# Mutating an antibody Fv against an archaeal AsnC/Lrp ligand-binding domain

The target was an archaeal AsnC/Lrp transcription regulator ligand-binding domain-containing protein.

Target sequence: MVIGVTMVNVAPGKEKDVYLAVKGKKGVREVYHVFGEFDFVVIIETSSLSELNKLVDEIRGIEGVTKTQTVIGAEI

Its site combined helical residues (Lys14 to Asp17, Tyr19), strand residues (His33, Asp39, Phe40) and loop residues (Ala11 to Gly13, Val34 to Gly36, Phe38).

Starting Fv: VH: EVQLVESGGGLVKPGGSLKLSCAASGFTFSNYHMSWVRQTPEKRLEWVAMIVPDGSTTYYPDSVKGRFTISRDNAKNTLYLQMSSLRSEDTAMYYCARIDGRKGFAYWGQGTLVTVSS VL: DIQMTQSPASQSASLGESVTITCLASQTIHGYLAWYQQKPGKSPQLLIYAASRLADGVPSRFSGSGSGTKFSFKISSLQAEDFVSYYCQQSWDTHWTFGGGTKLEIK

Backbone model:
């Protein structure tokens, strides 16, 4: 199992749409509202690094996502 | 210093048209989402329109959709609101506002008055 | 659209007192709520964003709290300049909506 933390910024007016789209993706465990440098913090758990990278690319491709930054954690 | 100066308000008959302008200065205009917000005679605040930085996408509430068009000219640092099919309920002070991400409407102009009356 | 119900519509208070204004959202807005002050003849001015964060230059006597559907705005130790109007606004759903406003009057 691979854990990733993806920080997401969202265009004004897209917060709800992006939240719902991210929360519905396979491998997303949690989405936290963060009122800091980023808008969301997304906890990702996948079976492999390849699956994690695919999910991060899918998140980056959501309309309204303006920036992503991912930190990969140790295998659990 | 951020400044937003609206102009183009006035008296117009129902069914008429009017174009508002907002001159922006003191910031890189093309980096920001911009909005129009109006305040009715009853002092209610209503969001009216939003436009993305490059002008490619616009948003409206149902109350004005199809009648109002927000636009921008980034070379002139100017935001516009084209209003048509005006109704008496469109009577309001119209504010230009800069959207600062999660801070919402961080900077407002002084407003321009639109009166729709027979 | 998300309905914002702000109460009270008006309130009287004396200098040095504290007041609390409430906004209720018709569905969760999580923490995507702002508070604005409007002085007579002026445009609104942002006081609080993200439910509880003070905008730059806003005195610490202003505070905000809440999450989900219920939000509170408090002014401690009222000053003469605070007897003006206040509005909440949700920014969670794209069709941004404002509360109906609260006029604060000196007793």
């Amino acid at each position: 199992m691979v854990i990733g933390v993806t920080m997401v910024n969202v265009a004004p007016g897209k917060e709800k749409d992006v939240y719902l789209a991210v929360k519905g993706k396979k491998g997303v465990r949690e989405v936290y509202h963060v009122f800091g440098e980023f808008d969301f913090v997304v906890i990702i758990e996948t079976s492999s690094l390849s699956e994690l990278n695919k999910l991060v690319d899918e998140i980056r491709g959501i309309e309204g996502v303006t920036k992503t930054q991912t930190v990969i954690g140790a295998e659990i | 210093e951020v400044q937003l100066v609206e102009s183009g308000g006035g008296l117009v008959k129902p069914g008429g048209s009017l174009k508002l302008s907002c001159a922006a200065s003191g910031f890189t205009f093309s980096n920001y989402h911009m909005s129009w917000v109006r305040q009715t005679p009853e002092k209610r605040l209503e969001w009216v329109a939003m436009i993305v930085p490059d002008g490619s996408t616009t948003y409206y509430p149902d109350s004005v959709k199809g009648r109002f068009t927000i636009s921008r000219d980034n070379a002139k640092n100017t935001l516009y609101l084209q209003m048509s099919s005006l109704r008496s309920e469109d009577t309001a002070m119209y504010y230009c506002a800069r959207i600062d991400g999660r801070k919402g409407f961080a900077y407002w102009g002084q407003g321009t008055l639109v009166t729709v009356s027979s | 659209d998300i309905q914002m119900t702000q109460s009270p519509a008006s309130q009287s208070a004396s200098l040095g007192e504290s007041v609390t204004i409430t906004c209720l959202a018709s569905q969760t807005i999580h923490g995507y709520l702002a508070w604005y002050q409007q002085k007579p003849g002026k445009s609104p001015q942002l006081l609080i964003y993200a439910a509880s964060r003070l905008a730059d230059g806003v005195p610490s006597r202003f505070s905000g709290s809440g999450s989900g559907t219920k939000f509170s705005f408090k002014i401690s130790s009222l000053q003469a300049e605070d007897f003006v109007s206040y509005y909440c606004q949700q920014s969670w759903d794209t069709h941004w909506t404002f509360g109906g406003g609260t006029k604060l009057e000196i007793k």

Binder residues are marked HC (heavy chain) or LC (light chain) and numbered sequentially along each chain, not by an antibody scheme. All structures and binding outcomes were computed, not measured. Each mutant was made from the running best, initially the starting Fv.

## LC Gly31Leu + LC Tyr32Arg

With LC Gly31Leu + LC Tyr32Arg, the binder was predicted to grip the target far more loosely than the running best. LC Gly31 had grazed target Phe35, while LC Tyr32 lay against target Glu15, His33 and Phe35 and hydrogen-bonded to that histidine. The mutant had no reliable pose. Losing the ring may have been costly, though the leucine could also have contributed.

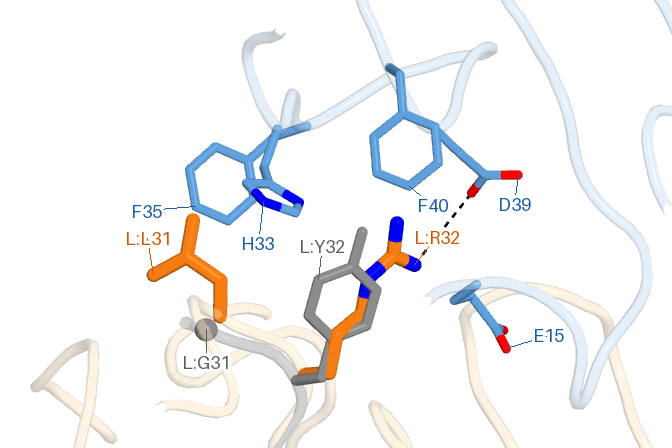
LC Gly31Leu + LC Tyr32Arg near target Glu15, His33 and Phe35, with old side chains gray, new ones orange and target residues blue. Only one of the repeated predictions is pictured each time, with dashes for its possible hydrogen bonds; the text goes by what most predictions agree on, which may be fewer bonds.

## LC Tyr32Phe + LC Trp92Gln

The binder bearing LC Tyr32Phe + LC Trp92Gln stuck far worse than the running best in the prediction. LC Trp92 had rested against target Glu15, Lys16, Tyr19 and His33. Glutamine lacks its broad surface, and phenylalanine lacks tyrosine's hydrogen-bonding hydroxyl. No dependable pose emerged.

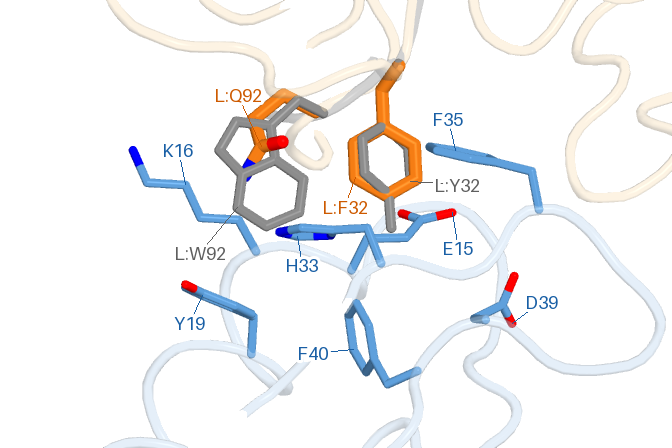
LC Tyr32Phe + LC Trp92Gln, overlaid on the earlier pose, near target Glu15, Lys16, Tyr19, His33 and Phe35.

## LC Tyr32Phe + LC Trp92Phe

Set against the running best, LC Tyr32Phe + LC Trp92Phe showed far inferior predicted binding. Both positions stayed aromatic, yet the pose was uncertain, suggesting that the hydroxyl, the larger indole ring or both mattered.

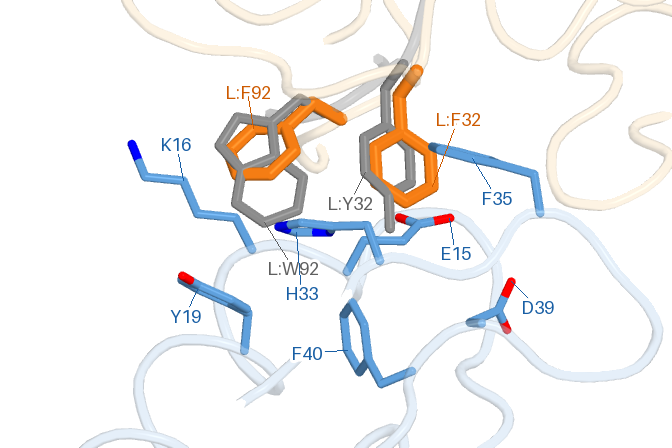
LC Tyr32Phe + LC Trp92Phe, overlaid on the earlier pose, near target Glu15, Tyr19, His33 and Phe35.

## LC Ala50Asp + LC Thr94Asp

Once LC Ala50Asp + LC Thr94Asp was made, the modelled grip became far looser. LC Ala50 had touched target Phe35, and LC Thr94 had hydrogen-bonded to the target Gly13 backbone. The mutant could not be placed confidently. Carboxylates may have suited neither the nonpolar ring nor a site already rich in acids.

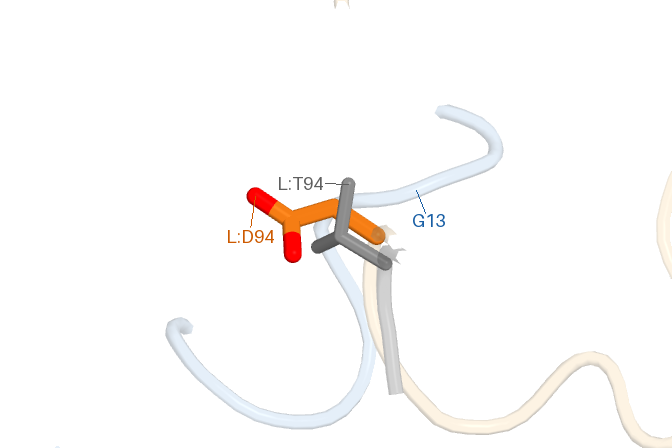
LC Thr94Asp, overlaid on the earlier pose, beside target Gly13.

## HC Ile99Pro

The binder carrying HC Ile99Pro was expected to stick worse than the running best. The isoleucine had made nonpolar contact with target Pro12, and the mutant's pose was unreliable. Proline probably shortened that reach or distorted CDR-H3.

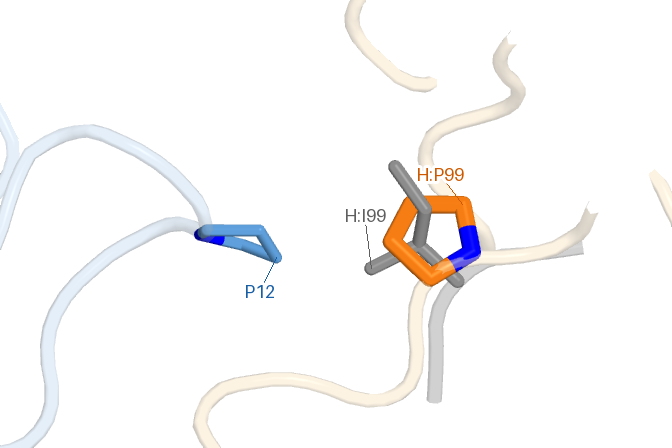
HC Ile99Pro beside target Pro12.

## HC Arg102Gln + LC Arg53Lys

HC Arg102Gln + LC Arg53Lys had superior computed binding and became the running best. Like the arginine, HC Gln102 contacted target Phe35 and hydrogen-bonded to the Gly36 backbone, but it added bonds to the Phe38 backbone and Asp39. An amide both donates and accepts hydrogen bonds, which may suit this loop. LC Lys53 kept a bond to the target Phe35 backbone but lost the arginine's packing there. Neither mutation was tested alone.

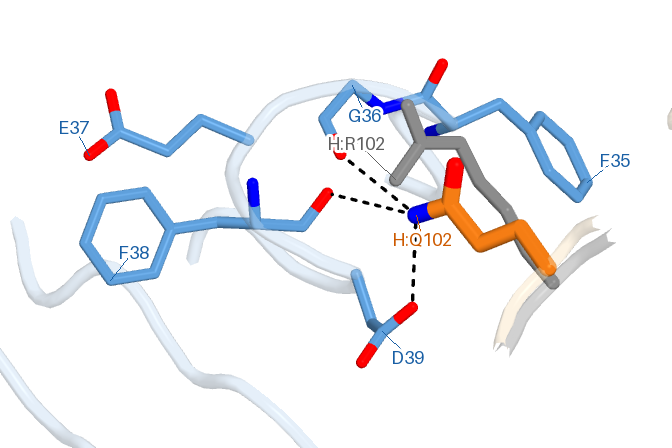
HC Arg102Gln beside target Phe35 to Asp39.

## HC Gln102Phe

HC Gln102Phe was predicted to loosen the grip relative to the new running best. The ring lay against target Phe35 and Gly36, but the glutamine's hydrogen bonds vanished. LC Lys53 also lost its backbone bond, while LC Gln27 gained a bond to target Lys16. Packing apparently could not replace polar contacts at HC position 102.

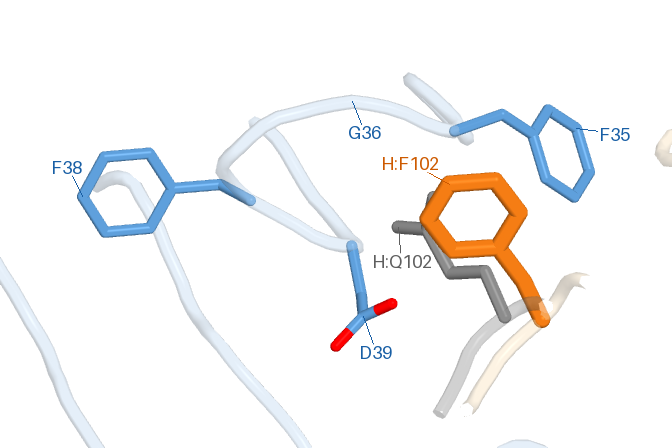
HC Gln102Phe near target Phe35, Gly36, Phe38 and Asp39.

## HC Tyr59Met + LC Trp92Pro

The binder bearing HC Tyr59Met + LC Trp92Pro stuck far worse in the model and lacked a trustworthy pose. HC Tyr59 had only brushed target Lys14, so the likelier cause was exchanging the broad LC Trp92 contact for a small, backbone-constraining proline.

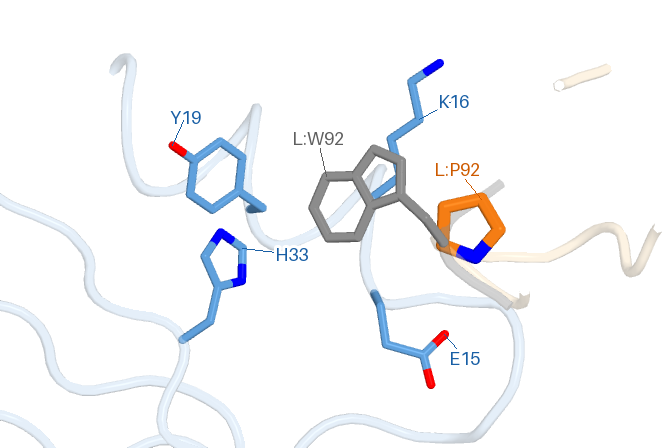
LC Trp92Pro, overlaid on the earlier pose, near target Glu15, Lys16, Tyr19 and His33.

## LC Tyr32Phe + LC Thr94Gln

Compared with the running best, LC Tyr32Phe + LC Thr94Gln gave far inferior predicted binding. LC Tyr32 had bonded to target His33, and LC Thr94 had both touched and bonded to target Gly13. Without a credible pose, the missing tyrosine hydroxyl and the longer glutamine both remained suspects.

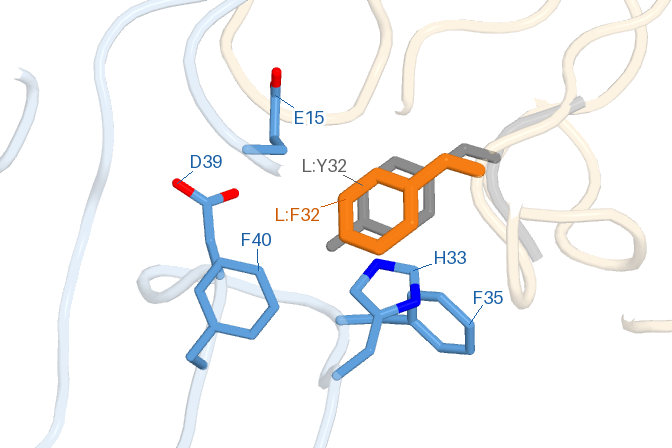
LC Tyr32Phe near target Glu15, His33 and Phe35.

## LC Trp92Phe + LC Asp93Phe

After LC Trp92Phe + LC Asp93Phe, the computed grip was far looser, and the pose was unresolved. LC Asp93 had only skimmed target Lys16. LC Tyr32 was intact this time, which strengthened the case that the tryptophan mattered, although removing an acid near a lysine could also have hurt.

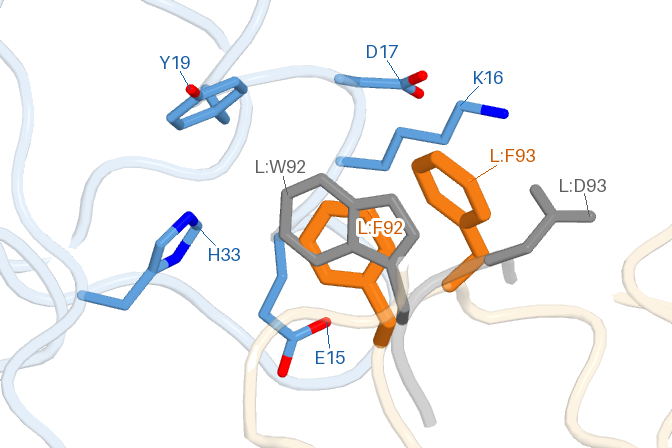
LC Trp92Phe + LC Asp93Phe, overlaid on the earlier pose, near target Glu15, Lys16, Asp17, Tyr19 and His33.

## HC His33Trp + LC His30Ser

The binder with HC His33Trp + LC His30Ser was predicted to stick far worse. HC His33 had rested on target Pro12, while LC His30 had packed against and hydrogen-bonded to target His33. No reliable pose was found. Tryptophan may have crowded the proline, and serine may have been too short to stand in for histidine.

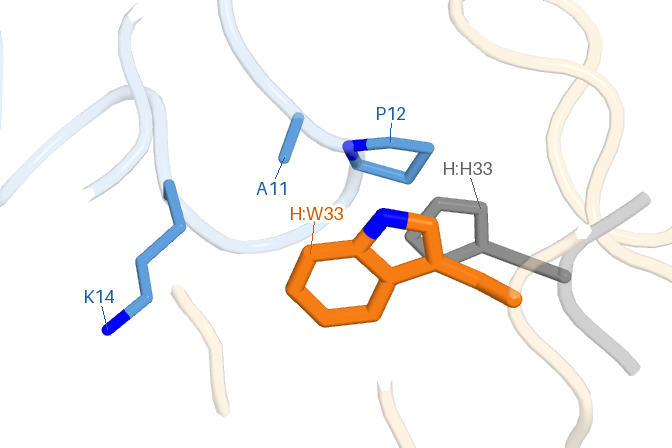
HC His33Trp near target Ala11, Pro12 and Lys14.

## LC His30Ser + LC Tyr32Phe

Set beside the running best, LC His30Ser + LC Tyr32Phe was far inferior in modelled binding. Both original side chains had hydrogen-bonded to target His33. Altering them together plausibly left that histidine without partners, though the pose was too uncertain to tell.

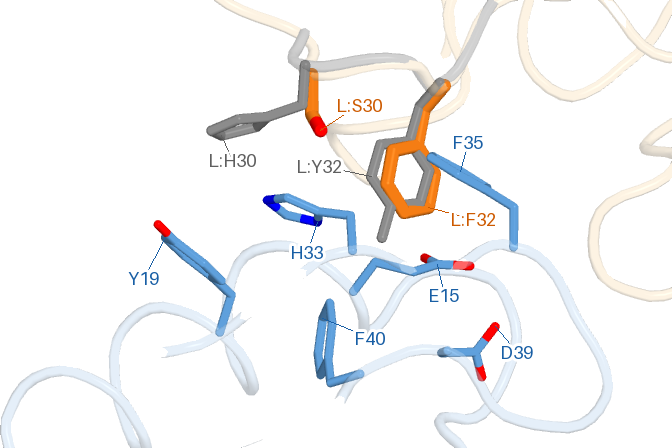
LC His30Ser + LC Tyr32Phe, overlaid on the earlier pose, near target Glu15, Tyr19, His33 and Phe35.

## LC Ser91Arg

LC Ser91Arg tightened the predicted grip and was carried forward. The serine had grazed target Glu15, and the arginine only lightly touched Glu15 and Pro12, while LC Thr94 lost its packing on target Gly13. These contacts did not explain the gain. Attraction to the glutamate was possible, but no salt bridge appeared.

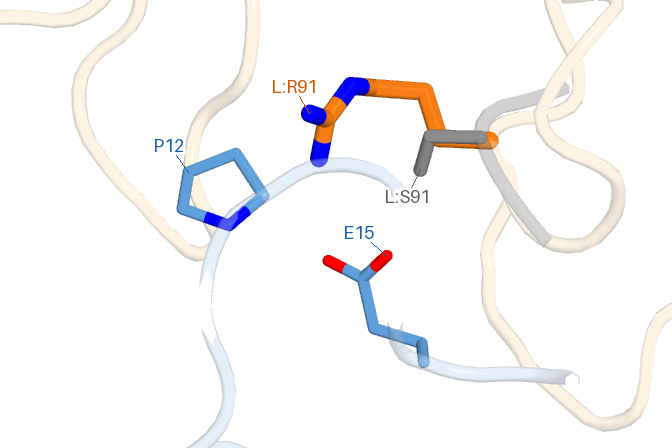
LC Ser91Arg near target Pro12 and Glu15.

## LC Gly31Tyr + LC Thr94Arg

The binder bearing LC Gly31Tyr + LC Thr94Arg stuck better in the prediction and became the running best. LC Tyr31 packed against target Phe35, which glycine had hardly reached. LC Arg94 kept the backbone bond to target Gly13, packed there and formed a salt bridge with Asp17, despite lying near the positive Lys14. Its charge and reach may explain why this mutant fared better than those with aspartate or glutamine there, but all carried a second mutation. Elsewhere, HC Gln102 gained a bond to the target Val34 backbone, and LC Lys53 lost its bond to Phe35.

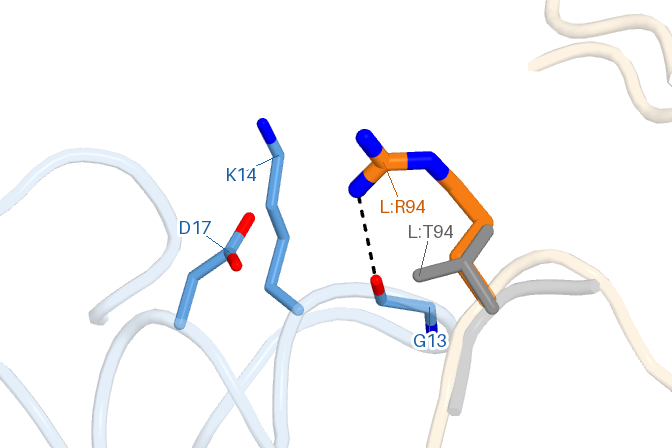
LC Thr94Arg near target Gly13, Lys14 and Asp17.

## HC Tyr32Ser + HC Met50Phe

Against the running best, HC Tyr32Ser + HC Met50Phe showed far inferior computed binding. HC position 32 made no lasting target contact before or after. HC Phe50 packed on target Pro12, which methionine had only brushed, and LC Trp96 gained contact with target Gly13. The added contacts did not account for the loss, which might have reflected disturbed packing within the Fv.

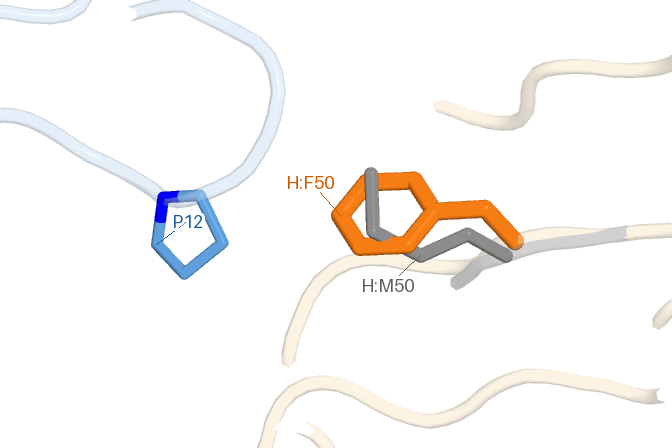
HC Met50Phe beside target Pro12.

## HC Asp100Glu

With HC Asp100Glu, the binder was expected to grip about as tightly as the running best, which was retained. Neither acid made steady contact with the target, so lengthening the side chain probably changed little.

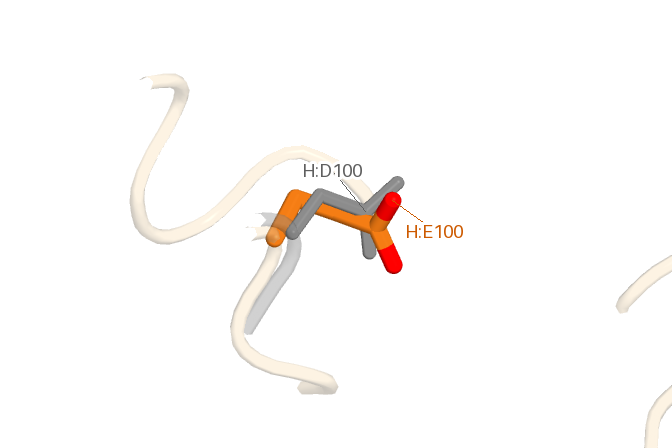
HC Asp100Glu, with no target residue close enough to draw.

## The final design

The overall best carried HC Arg102Gln + LC Gly31Tyr + LC Arg53Lys + LC Ser91Arg + LC Thr94Arg. Its predicted binding was far better than the starting Fv's, and its interface was modelled confidently.

Final Fv: VH: EVQLVESGGGLVKPGGSLKLSCAASGFTFSNYHMSWVRQTPEKRLEWVAMIVPDGSTTYYPDSVKGRFTISRDNAKNTLYLQMSSLRSEDTAMYYCARIDGQKGFAYWGQGTLVTVSS VL: DIQMTQSPASQSASLGESVTITCLASQTIHYYLAWYQQKPGKSPQLLIYAASKLADGVPSRFSGSGSGTKFSFKISSLQAEDFVSYYCQQRWDRHWTFGGGTKLEIK

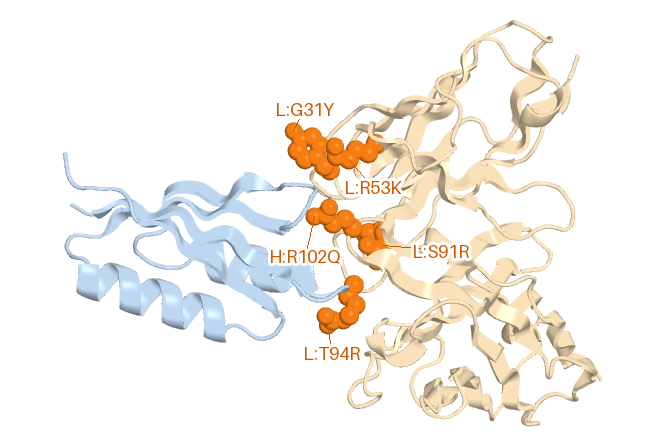
The final complex, with the target pale blue, the binder pale orange and side chains differing from the start as orange spheres.

## What this target wants

The predictions favored keeping LC His30, LC Tyr32 and LC Trp92 around target His33: polar rings that hydrogen-bond to it, plus a broad indole reaching Glu15, Lys16 and Tyr19. Every mutant altering them fared far worse, although always with two mutations at once.

Target Phe35 was best served by packing from the aromatic LC Tyr31 and LC Tyr32, the small LC Ala50 and LC Lys53. Along the neighboring backbone and Asp39, the predictions favored the amide of HC Gln102 over a nonpolar ring. Target Pro12 was covered by HC His33 and HC Ile99. Arginine was favored at LC position 91 and, together with LC Tyr31, at LC position 94, where it reached target Asp17.

The predictions argued against proline at HC position 99 and, less certainly, against acids at LC positions 50 and 94 or bulkier rings beside target Pro12. Extra contacts alone did not guarantee better predicted binding.